# Reading an antibody interface on a YegP family protein

The target, a YegP family protein from Cellulophaga (possibly a single domain of it): MIKFQIKQGHTYSFKLKSDKGYTLLKSVNFESKEELNQIANNLNNILQERARFERKTNHNGDFTFSLKDENGKILGNSKKYSSEAGMENGIKNLKKTIDFNDYNNTL

The starting antibody Fv, with its heavy and light variable domains: VH: QVQLQQSGAELVKPGASVKISCKASGVTYTNPLMNWVKQRPGKGLEWIGQINTLNGKTNYNGKFKGKATLTADKSSSTAYMQLSSLSSEDSAVYFCARLEIYVESAVFPYWGQGTSVTVSS VL: DIQMTQTTSSLSASLGDRVTISCRASQDISNYLNWYQQKPDGTVKLLIYYASYLESGVPSRFSGSGSGTDYSLTISNLEQEDIATYFCQQVRTLPLTFGGGTKLEIK

The predicted pose of the binder on its target:
Amino acid sequence: MIKFQIKQGHTYSFKLKSDKGYTLLKSVNFESKEELNQIANNLNNILQERARFERKTNHNGDFTFSLKDENGKILGNSKKYSSEAGMENGIKNLKKTIDFNDYNNTL
Amino acid sequence: QVQLQQSGAELVKPGASVKISCKASGVTYTNPLMNWVKQRPGKGLEWIGQINTLNGKTNYNGKFKGKATLTADKSSSTAYMQLSSLSSEDSAVYFCARLEIYVESAVFPYWGQGTSVTVSS
Amino acid sequence: DIQMTQTTSSLSASLGDRVTISCRASQDISNYLNWYQQKPDGTVKLLIYYASYLESGVPSRFSGSGSGTDYSLTISNLEQEDIATYFCQQVRTLPLTFGGGTKLEIK
């Protein structure tokens, strides 16, 4: 499920949520609605490529991933996971979130 | 700019099957959900279902389950709809329509030209 | 399933007229309603989305209004090119459903 947000100051963002409503990914802020729309419509393409996920581990042992466009620009960031397996399951759930047309149920 | 080109008109016998194609061009950075719509003469539009053209996953209107089968060939940017066990009720113009997400709503801003299917004895 | 009803199946009007086309949903669709124009040659064009937002490139003489279950498309200053059939579409829930259409003719 994609949930759009419009903030004061003309910045735009989205969240990708699981079926249970947990946020799997928070987008960066975009300066225009048109840029947000283009990214949202391209998410199915972006999520098909493994190279779009940048996996990270911090010094505390937390696992995160970032979603990138084809040029390496960061589109959004995951929550922290306590294990690599948890993070990989988060990526799997993220792909499921946009497999179906749930877009018309946001906002 | 997105363009959807559909295959030509079909004249078919009752009980046969037909497969309609919809070739997309200009679809880089666009939503991959291809929808199919039925229009009988003098009738409204009926949504048949949709297919994600990247992974082949489908969602059908229950009215068309068992009648329509949606497939896609990612490499050729072409979606297909097969109609089976044709009867006179299947005589219609069939459209493909590509979905886009606007922040406010989902829309069908891109439509194919339509494919006429005539089922006659 | 949400049924969409356009009670007027055909409408005749004169050039320069203001016409209103009605669409009623069988339940609340929370402004998730689009309007389409189908020209006599069969081509289909998006006019209005989210009940009242004008699609880019559509003349401003087209406008949409309504809420809940009752929606309208208004064409002011009717022109020859407006000869078409007009369909509403709900995008609130699957299955997506359309109204029966309203055919507009010029006297």

The site combined an asparagine-rich helix (target N37, N41, N44), strand residues F4 and I6, and the stretch from D99 to N104. The heavy chain made most of the starting contacts, through its three complementarity-determining regions (CDRs). Residues are numbered sequentially along each chain. All structures and outcomes here were computed, and none was measured in an experiment.

## 1. Heavy I101N

Heavy I101, in CDR-H3, packed against target F4 and Y103, and its backbone hydrogen-bonded to target N41. With asparagine there, the Fv was predicted to bind far more weakly, and no reliable pose emerged. A small polar amide was probably a poor substitute for a hydrocarbon between aromatic rings.

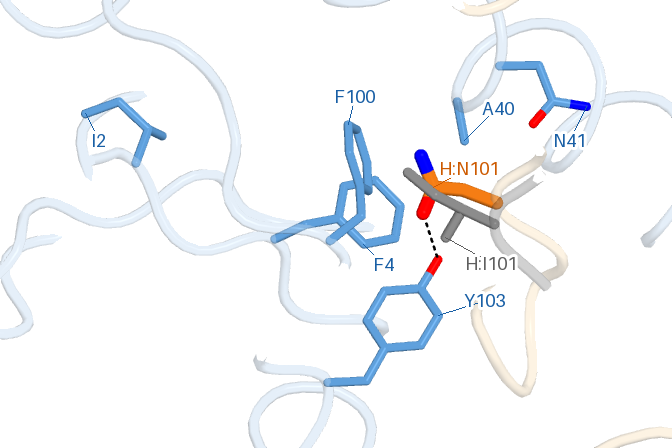
Heavy I101N near target F4, N41 and Y103, with the old side chain gray, the new one orange and target residues blue. Throughout, dashed lines are the polar contacts of just the one model drawn; the discussion ignores those that don't recur across predictions.

## 2. Heavy Y29F/I101Q and light R92Y

Heavy Y29, in CDR-H1, lay against target N42 and E70 and hydrogen-bonded to E70. Heavy I101 met the aromatic patch, while light R92 only grazed target N104. Predicted binding was much weaker, with the placement left uncertain. Another amide at heavy 101 was the natural suspect, although this variant could not isolate it.

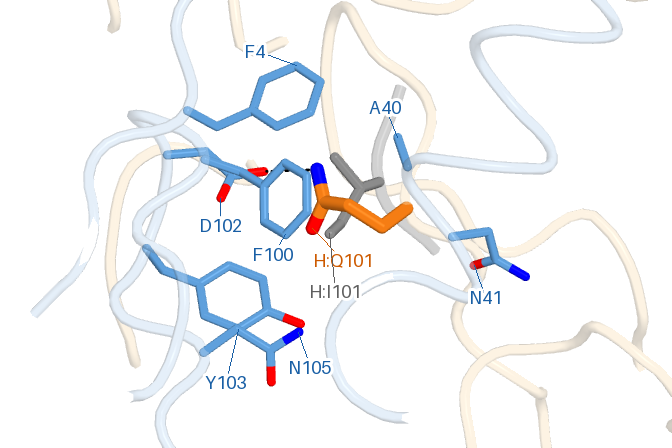
Heavy I101Q among target F4, A40, F100 and Y103.

## 3. Heavy Q50T/L99I and light T93V

Heavy Q50 rested on target N101, while heavy L99 and light T93 just brushed target Y103 and N104, respectively. The variant was predicted to bind about as tightly as the running best and was not kept. Heavy T50 now met target F100, heavy I99 had no stable contact, and light V93 skimmed target L107. These modest exchanges may have mattered little or cancelled out.

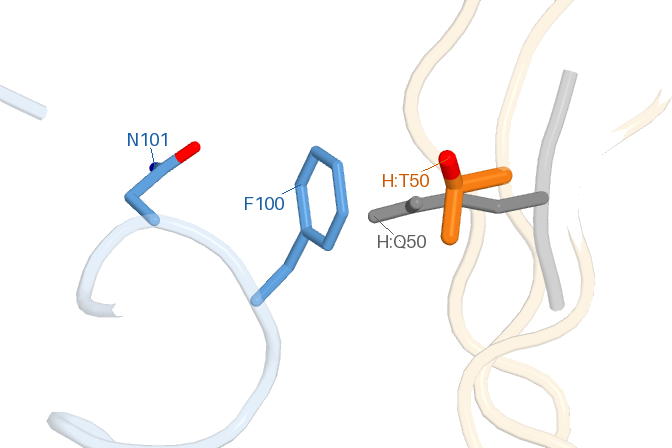
Heavy Q50T beside target F100 and N101.

## 4. Heavy N31Q/N52S/V103P

Heavy N31 gripped target N41 through packing and hydrogen bonds, one between backbones. Heavy N52 lightly touched target N44, I98 and D99. Heavy V103 nestled among target F4, I6, K33 and L36, with a backbone hydrogen bond to N37. The Fv was predicted to bind much more weakly and could not be placed reliably. Proline can distort a loop and glutamine lengthens an amide's reach, so either contact could have suffered.

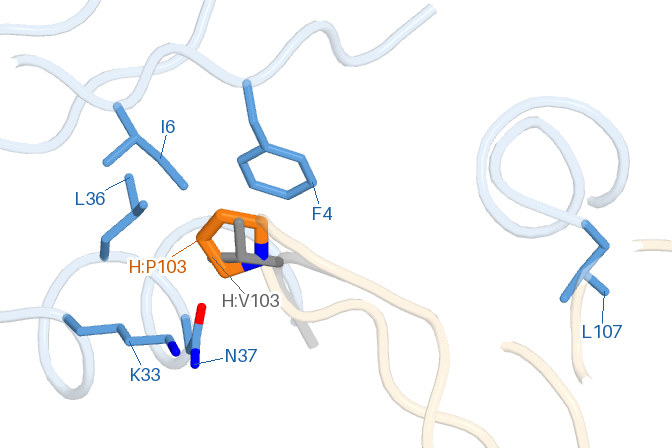
Heavy V103P near target F4, I6, K33, L36 and N37.

## 5. Heavy P32L/T58E and light L96S

Heavy P32 sat against target N44, whereas heavy T58 and light L96 had no lasting target contact. Far weaker binding was predicted, without a trustworthy pose. Losing proline may have loosened CDR-H1, but indirect effects of the other replacements were also possible.

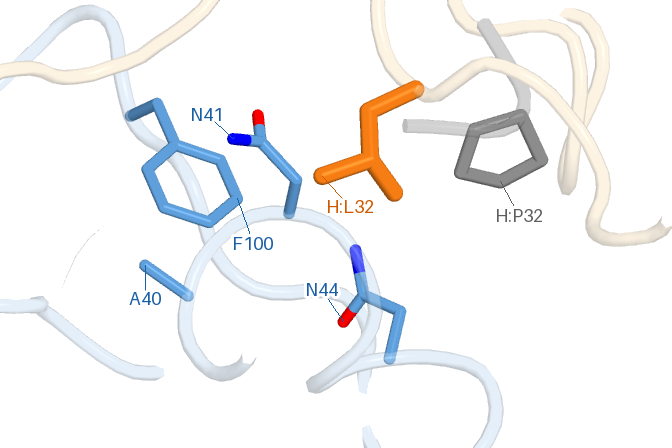
Heavy P32L near target N41 and N44.

## 6. Heavy Y29F

This replacement alone removed the hydroxyl from heavy Y29, the partner of target N42 and E70. Predicted binding was essentially unchanged, and tyrosine stayed. Phenylalanine still packed on N42 but lost E70, suggesting that the hydrogen bond was dispensable. It also pointed to heavy I101Q or light R92Y as the trouble in variant 2.

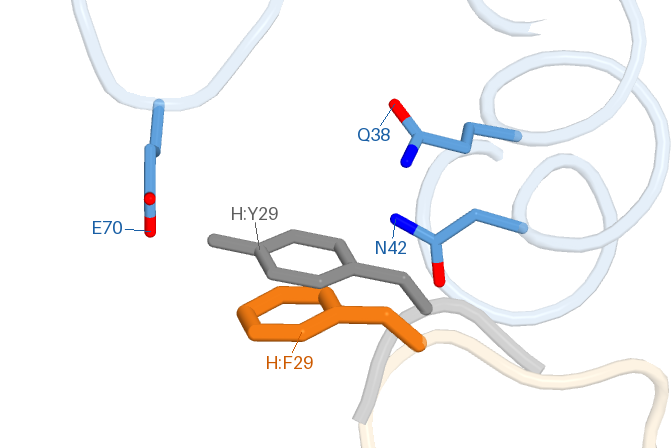
Heavy Y29F beside target N42 and E70.

## 7. Heavy Y29M/N31D/T58I

Heavy Y29 and N31 held neighboring target residues N42 and N41, while heavy T58 had no persistent partner. This combination was predicted to bind far more weakly and gave no dependable structure. Aspartate lacks asparagine's side-chain hydrogen-bond donor and methionine lacks a ring, so either could have disturbed the fit along the helix.

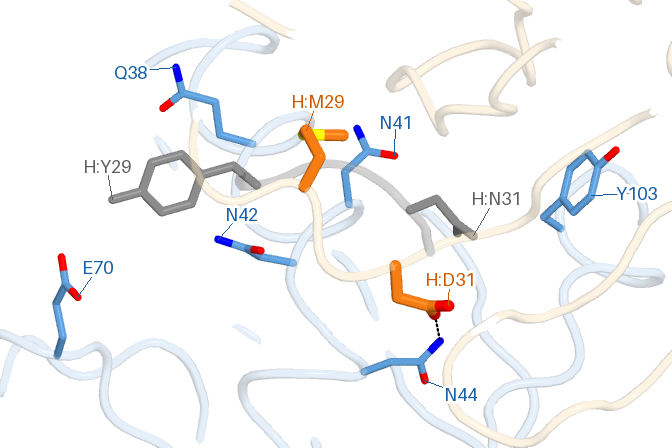
Heavy N31D/Y29M near target N41, N42 and E70.

## 8. Heavy S105G

Heavy S105, in CDR-H3, made no steady contact with the target. The glycine variant was predicted to bind more tightly and became the running best. Glycine made no lasting contact either, but nearby heavy Y102 now packed on target N37. Its greater backbone freedom may have let the loop settle more favorably.

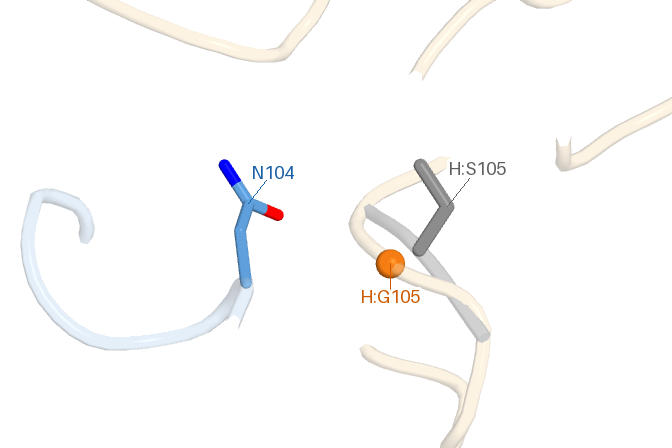
Heavy S105G with target N104.

## 9. Heavy L54H/G105R and light V91E

In the new running best, heavy L54 leaned on target N44 and N45, heavy G105 had no regular partner, and light V91 barely reached target N104. Predicted binding became far weaker, and no convincing pose was found. Giving up glycine may have constrained CDR-H3, but added charge or the polar ring at heavy 54 could also have been responsible.

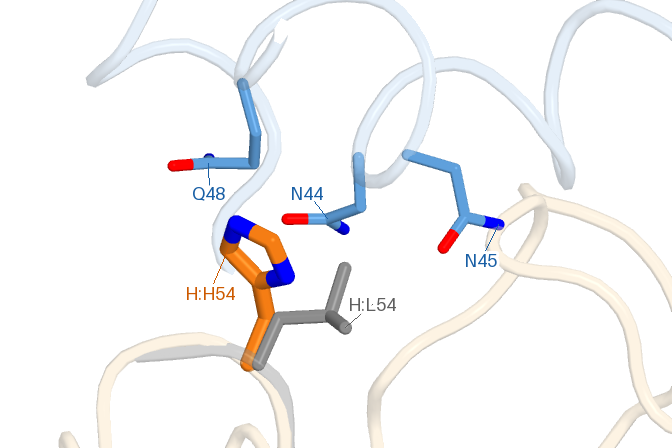
Heavy L54H, laid onto the earlier design's pose, near target N44, N45 and Q48.

## 10. Heavy Y29P/T30V/G105Y

Heavy Y29 contacted target N42 and E70, the backbone of heavy T30 hydrogen-bonded to target N45, and heavy G105 stood clear. The variant was predicted to bind much more weakly, its position unresolved. Proline might have bent CDR-H1 while tyrosine crowded CDR-H3, though the two effects could not be separated.

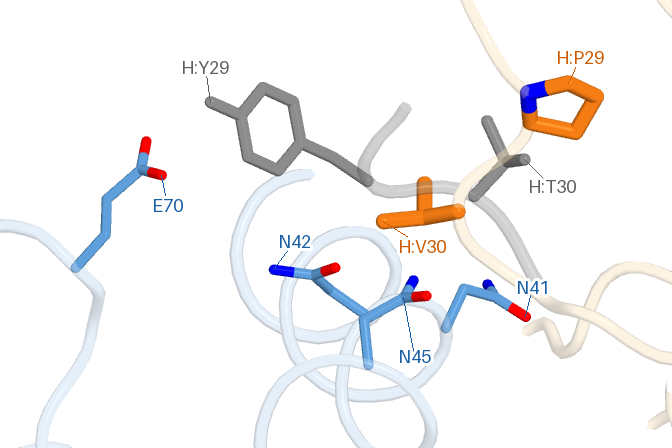
Heavy Y29P/T30V, overlaid on the earlier design's pose, near target N42, N45 and E70.

## 11. Heavy Y29W/L99M and light Y32R

Heavy Y29 lay on target N42 and E70, heavy L99 packed on target F100, and light Y32 brushed target N104 and N105. Weaker binding was predicted. Heavy M99 retained F100 and light R32 remained peripheral, but heavy W29 only skimmed target N41 and N42, and heavy T30 lost its bond to N45. The larger ring may have displaced CDR-H1.

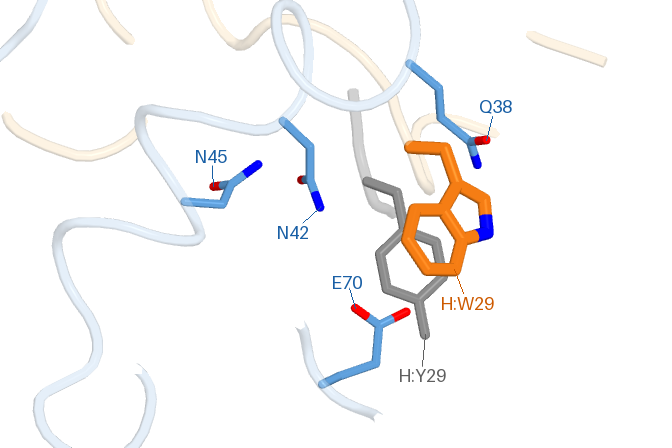
Heavy Y29W near target N42, N45 and E70.

## 12. Heavy Y29N/L33R/E104R

Heavy Y29 still met target N42 and E70, heavy L33 packed on target Y103, and heavy E104 formed a salt bridge with target K33. The Fv was predicted to bind far more weakly, with no credible placement. Putting arginine opposite lysine plausibly caused repulsion, although the other replacements also removed packing side chains.

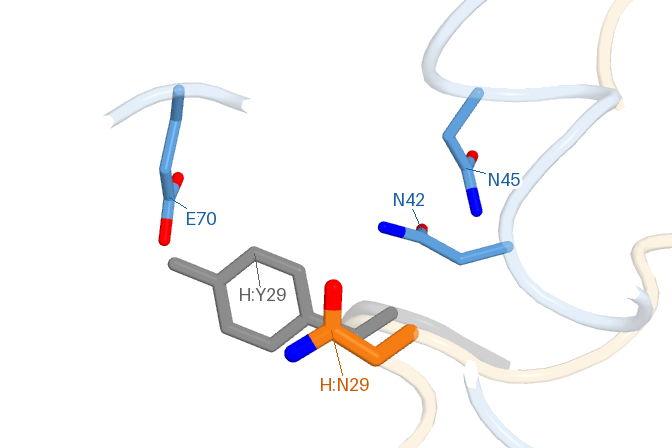
Heavy Y29N, set onto the earlier design's pose, near target N42, N45 and E70.

## 13. Heavy K57M/E100H/A106M

Heavy K57, in CDR-H2, formed a salt bridge with target D99. In CDR-H3, heavy E100 packed and hydrogen-bonded with target N41, and heavy A106 touched target F100. This variant was predicted to bind far more tightly and became the running best.

The pose shifted. Heavy M57 packed on target K96 and T97, while heavy H100 and M106 kept their predecessors' partners. Heavy N52 gained packing and a hydrogen bond with target T97, and heavy L54 moved from target N44 to Q48. Heavy V103 left target F4, and light L94 left F100. The closer fit of CDR-H2 may have outweighed these losses and the salt bridge, but no single replacement could be credited.

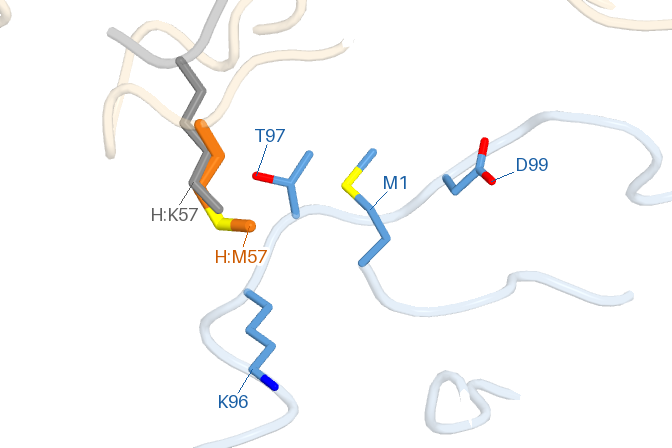
Heavy K57M among target M1, K96, T97 and D99.

## 14. Heavy I101F/M106P/P109L

Heavy I101 now packed against target F4, A40, F100 and Y103, heavy M106 lay on F100, and heavy P109 had no stable target contact. Tighter binding was predicted, and all three replacements were carried forward.

Heavy F101 kept the old contacts, including the backbone bond to target N41, and also reached I6. Heavy P106 retained target F100, while heavy L109 stayed clear. Elsewhere, heavy Q50 and N55 gained hydrogen bonds to target N101 and the K96 backbone, though light R92 lost a salt bridge to target D102. Phenylalanine probably filled the hydrophobic patch better, but relocating a proline could also have helped shape the loop.

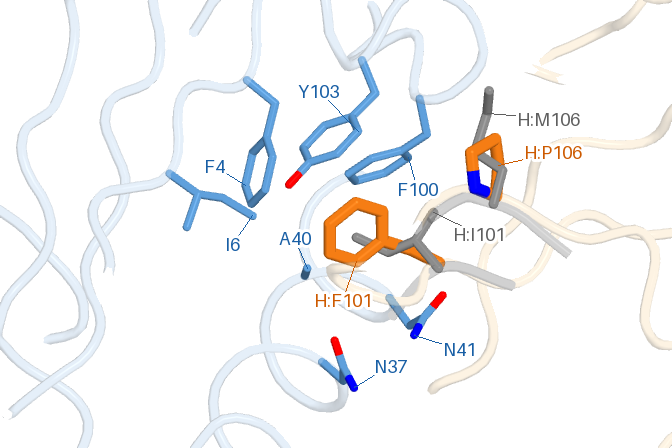
Heavy I101F/M106P near target F4, I6, A40, F100 and Y103.

## 15. Heavy M57K/L99I/H100E

Heavy M57 packed on target M1, K96 and T97, heavy L99 on target F100, and heavy H100 packed and hydrogen-bonded with target N41. The variant was predicted to bind much more weakly. Heavy K57 regained the D99 salt bridge and heavy E100 kept N41, but heavy I99 hardly reached F100, and heavy Q50 lost its bond to target N101. Since L99I had been tolerated within variant 3, on an earlier background, the result suggested that heavy M57, H100 or both mattered.

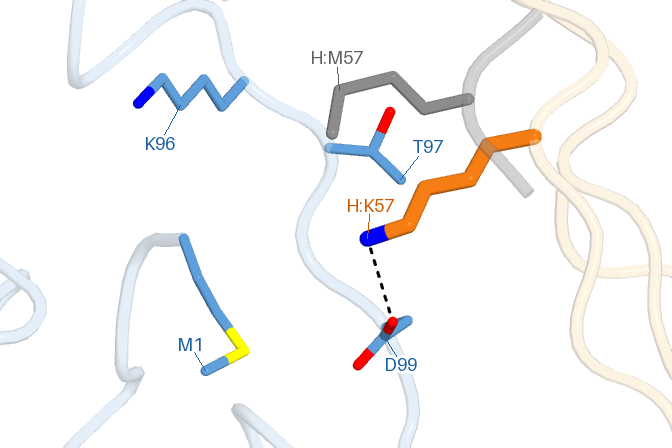
Heavy M57K with target M1, K96, T97 and D99.

## 16. Heavy L54F

Heavy L54 rested against target N45 and Q48. With phenylalanine, the Fv was predicted to bind more weakly. The ring kept both partners, and CDR-H3 gained contacts with target Y103 and N105. However, heavy N55 and N59 lost hydrogen bonds to target K96 and D99, and heavy M57 lost target M1. The extra bulk probably nudged CDR-H2 out of place.

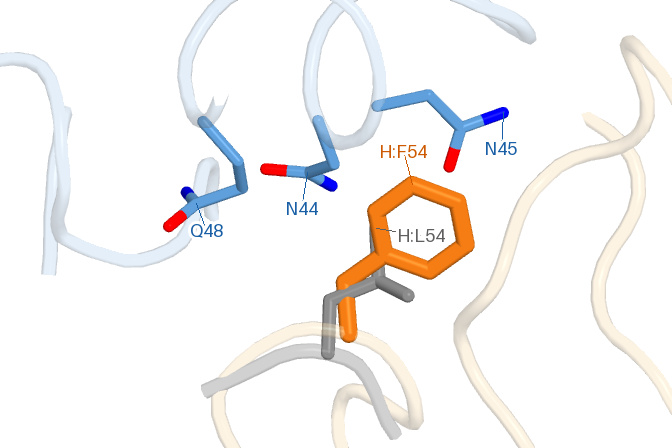
Heavy L54F beside target N44, N45 and Q48.

## What this target wants from a binder

The best design was variant 14, carrying heavy K57M/E100H/I101F/S105G/A106P/P109L and the original light chain. It was predicted to bind far more tightly than the start, with a confidently modelled interface.

Its sequences: VH: QVQLQQSGAELVKPGASVKISCKASGVTYTNPLMNWVKQRPGKGLEWIGQINTLNGMTNYNGKFKGKATLTADKSSSTAYMQLSSLSSEDSAVYFCARLHFYVEGPVFLYWGQGTSVTVSS VL: DIQMTQTTSSLSASLGDRVTISCRASQDISNYLNWYQQKPDGTVKLLIYYASYLESGVPSRFSGSGSGTDYSLTISNLEQEDIATYFCQQVRTLPLTFGGGTKLEIK

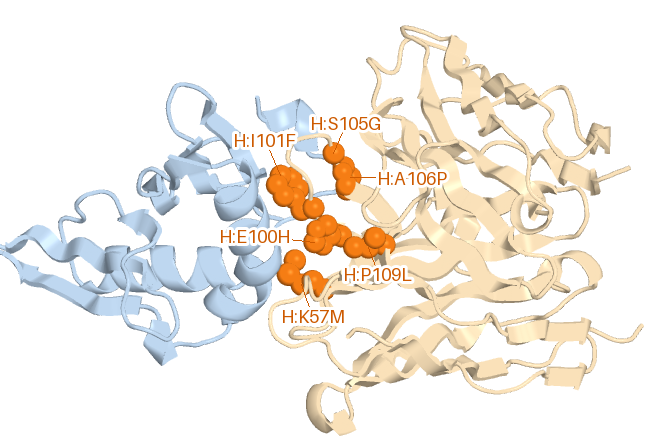
The final complex, with the target pale blue, the binder pale orange and side chains that differ from the start shown as orange spheres.

In CDR-H3, the predictions favored a large hydrophobe at heavy 101 against target F4, I6, A40, F100 and Y103, and glycine at heavy 105. The best design also kept a compact hydrophobe at heavy 103 and an acid at heavy 104 facing target K33, although neither was tested alone.

Along the helix, the favored arrangement held target N41 with the polar side chains of heavy N31 and H100, beside tyrosine or phenylalanine at heavy 29. In CDR-H2, it placed leucine at heavy 54 and methionine at 57, with small polar neighbors hydrogen-bonding to the target loop around T97 and D99. The evidence for heavy M57 and H100 was joint.

The predictions most directly disfavored asparagine at heavy 101 and a bulky ring at heavy 54. Grouped replacements also cautioned against large side chains at heavy 105, charge reversal at 104, reshaping CDR-H1, and restoring the charged residues at 57 and 100 together.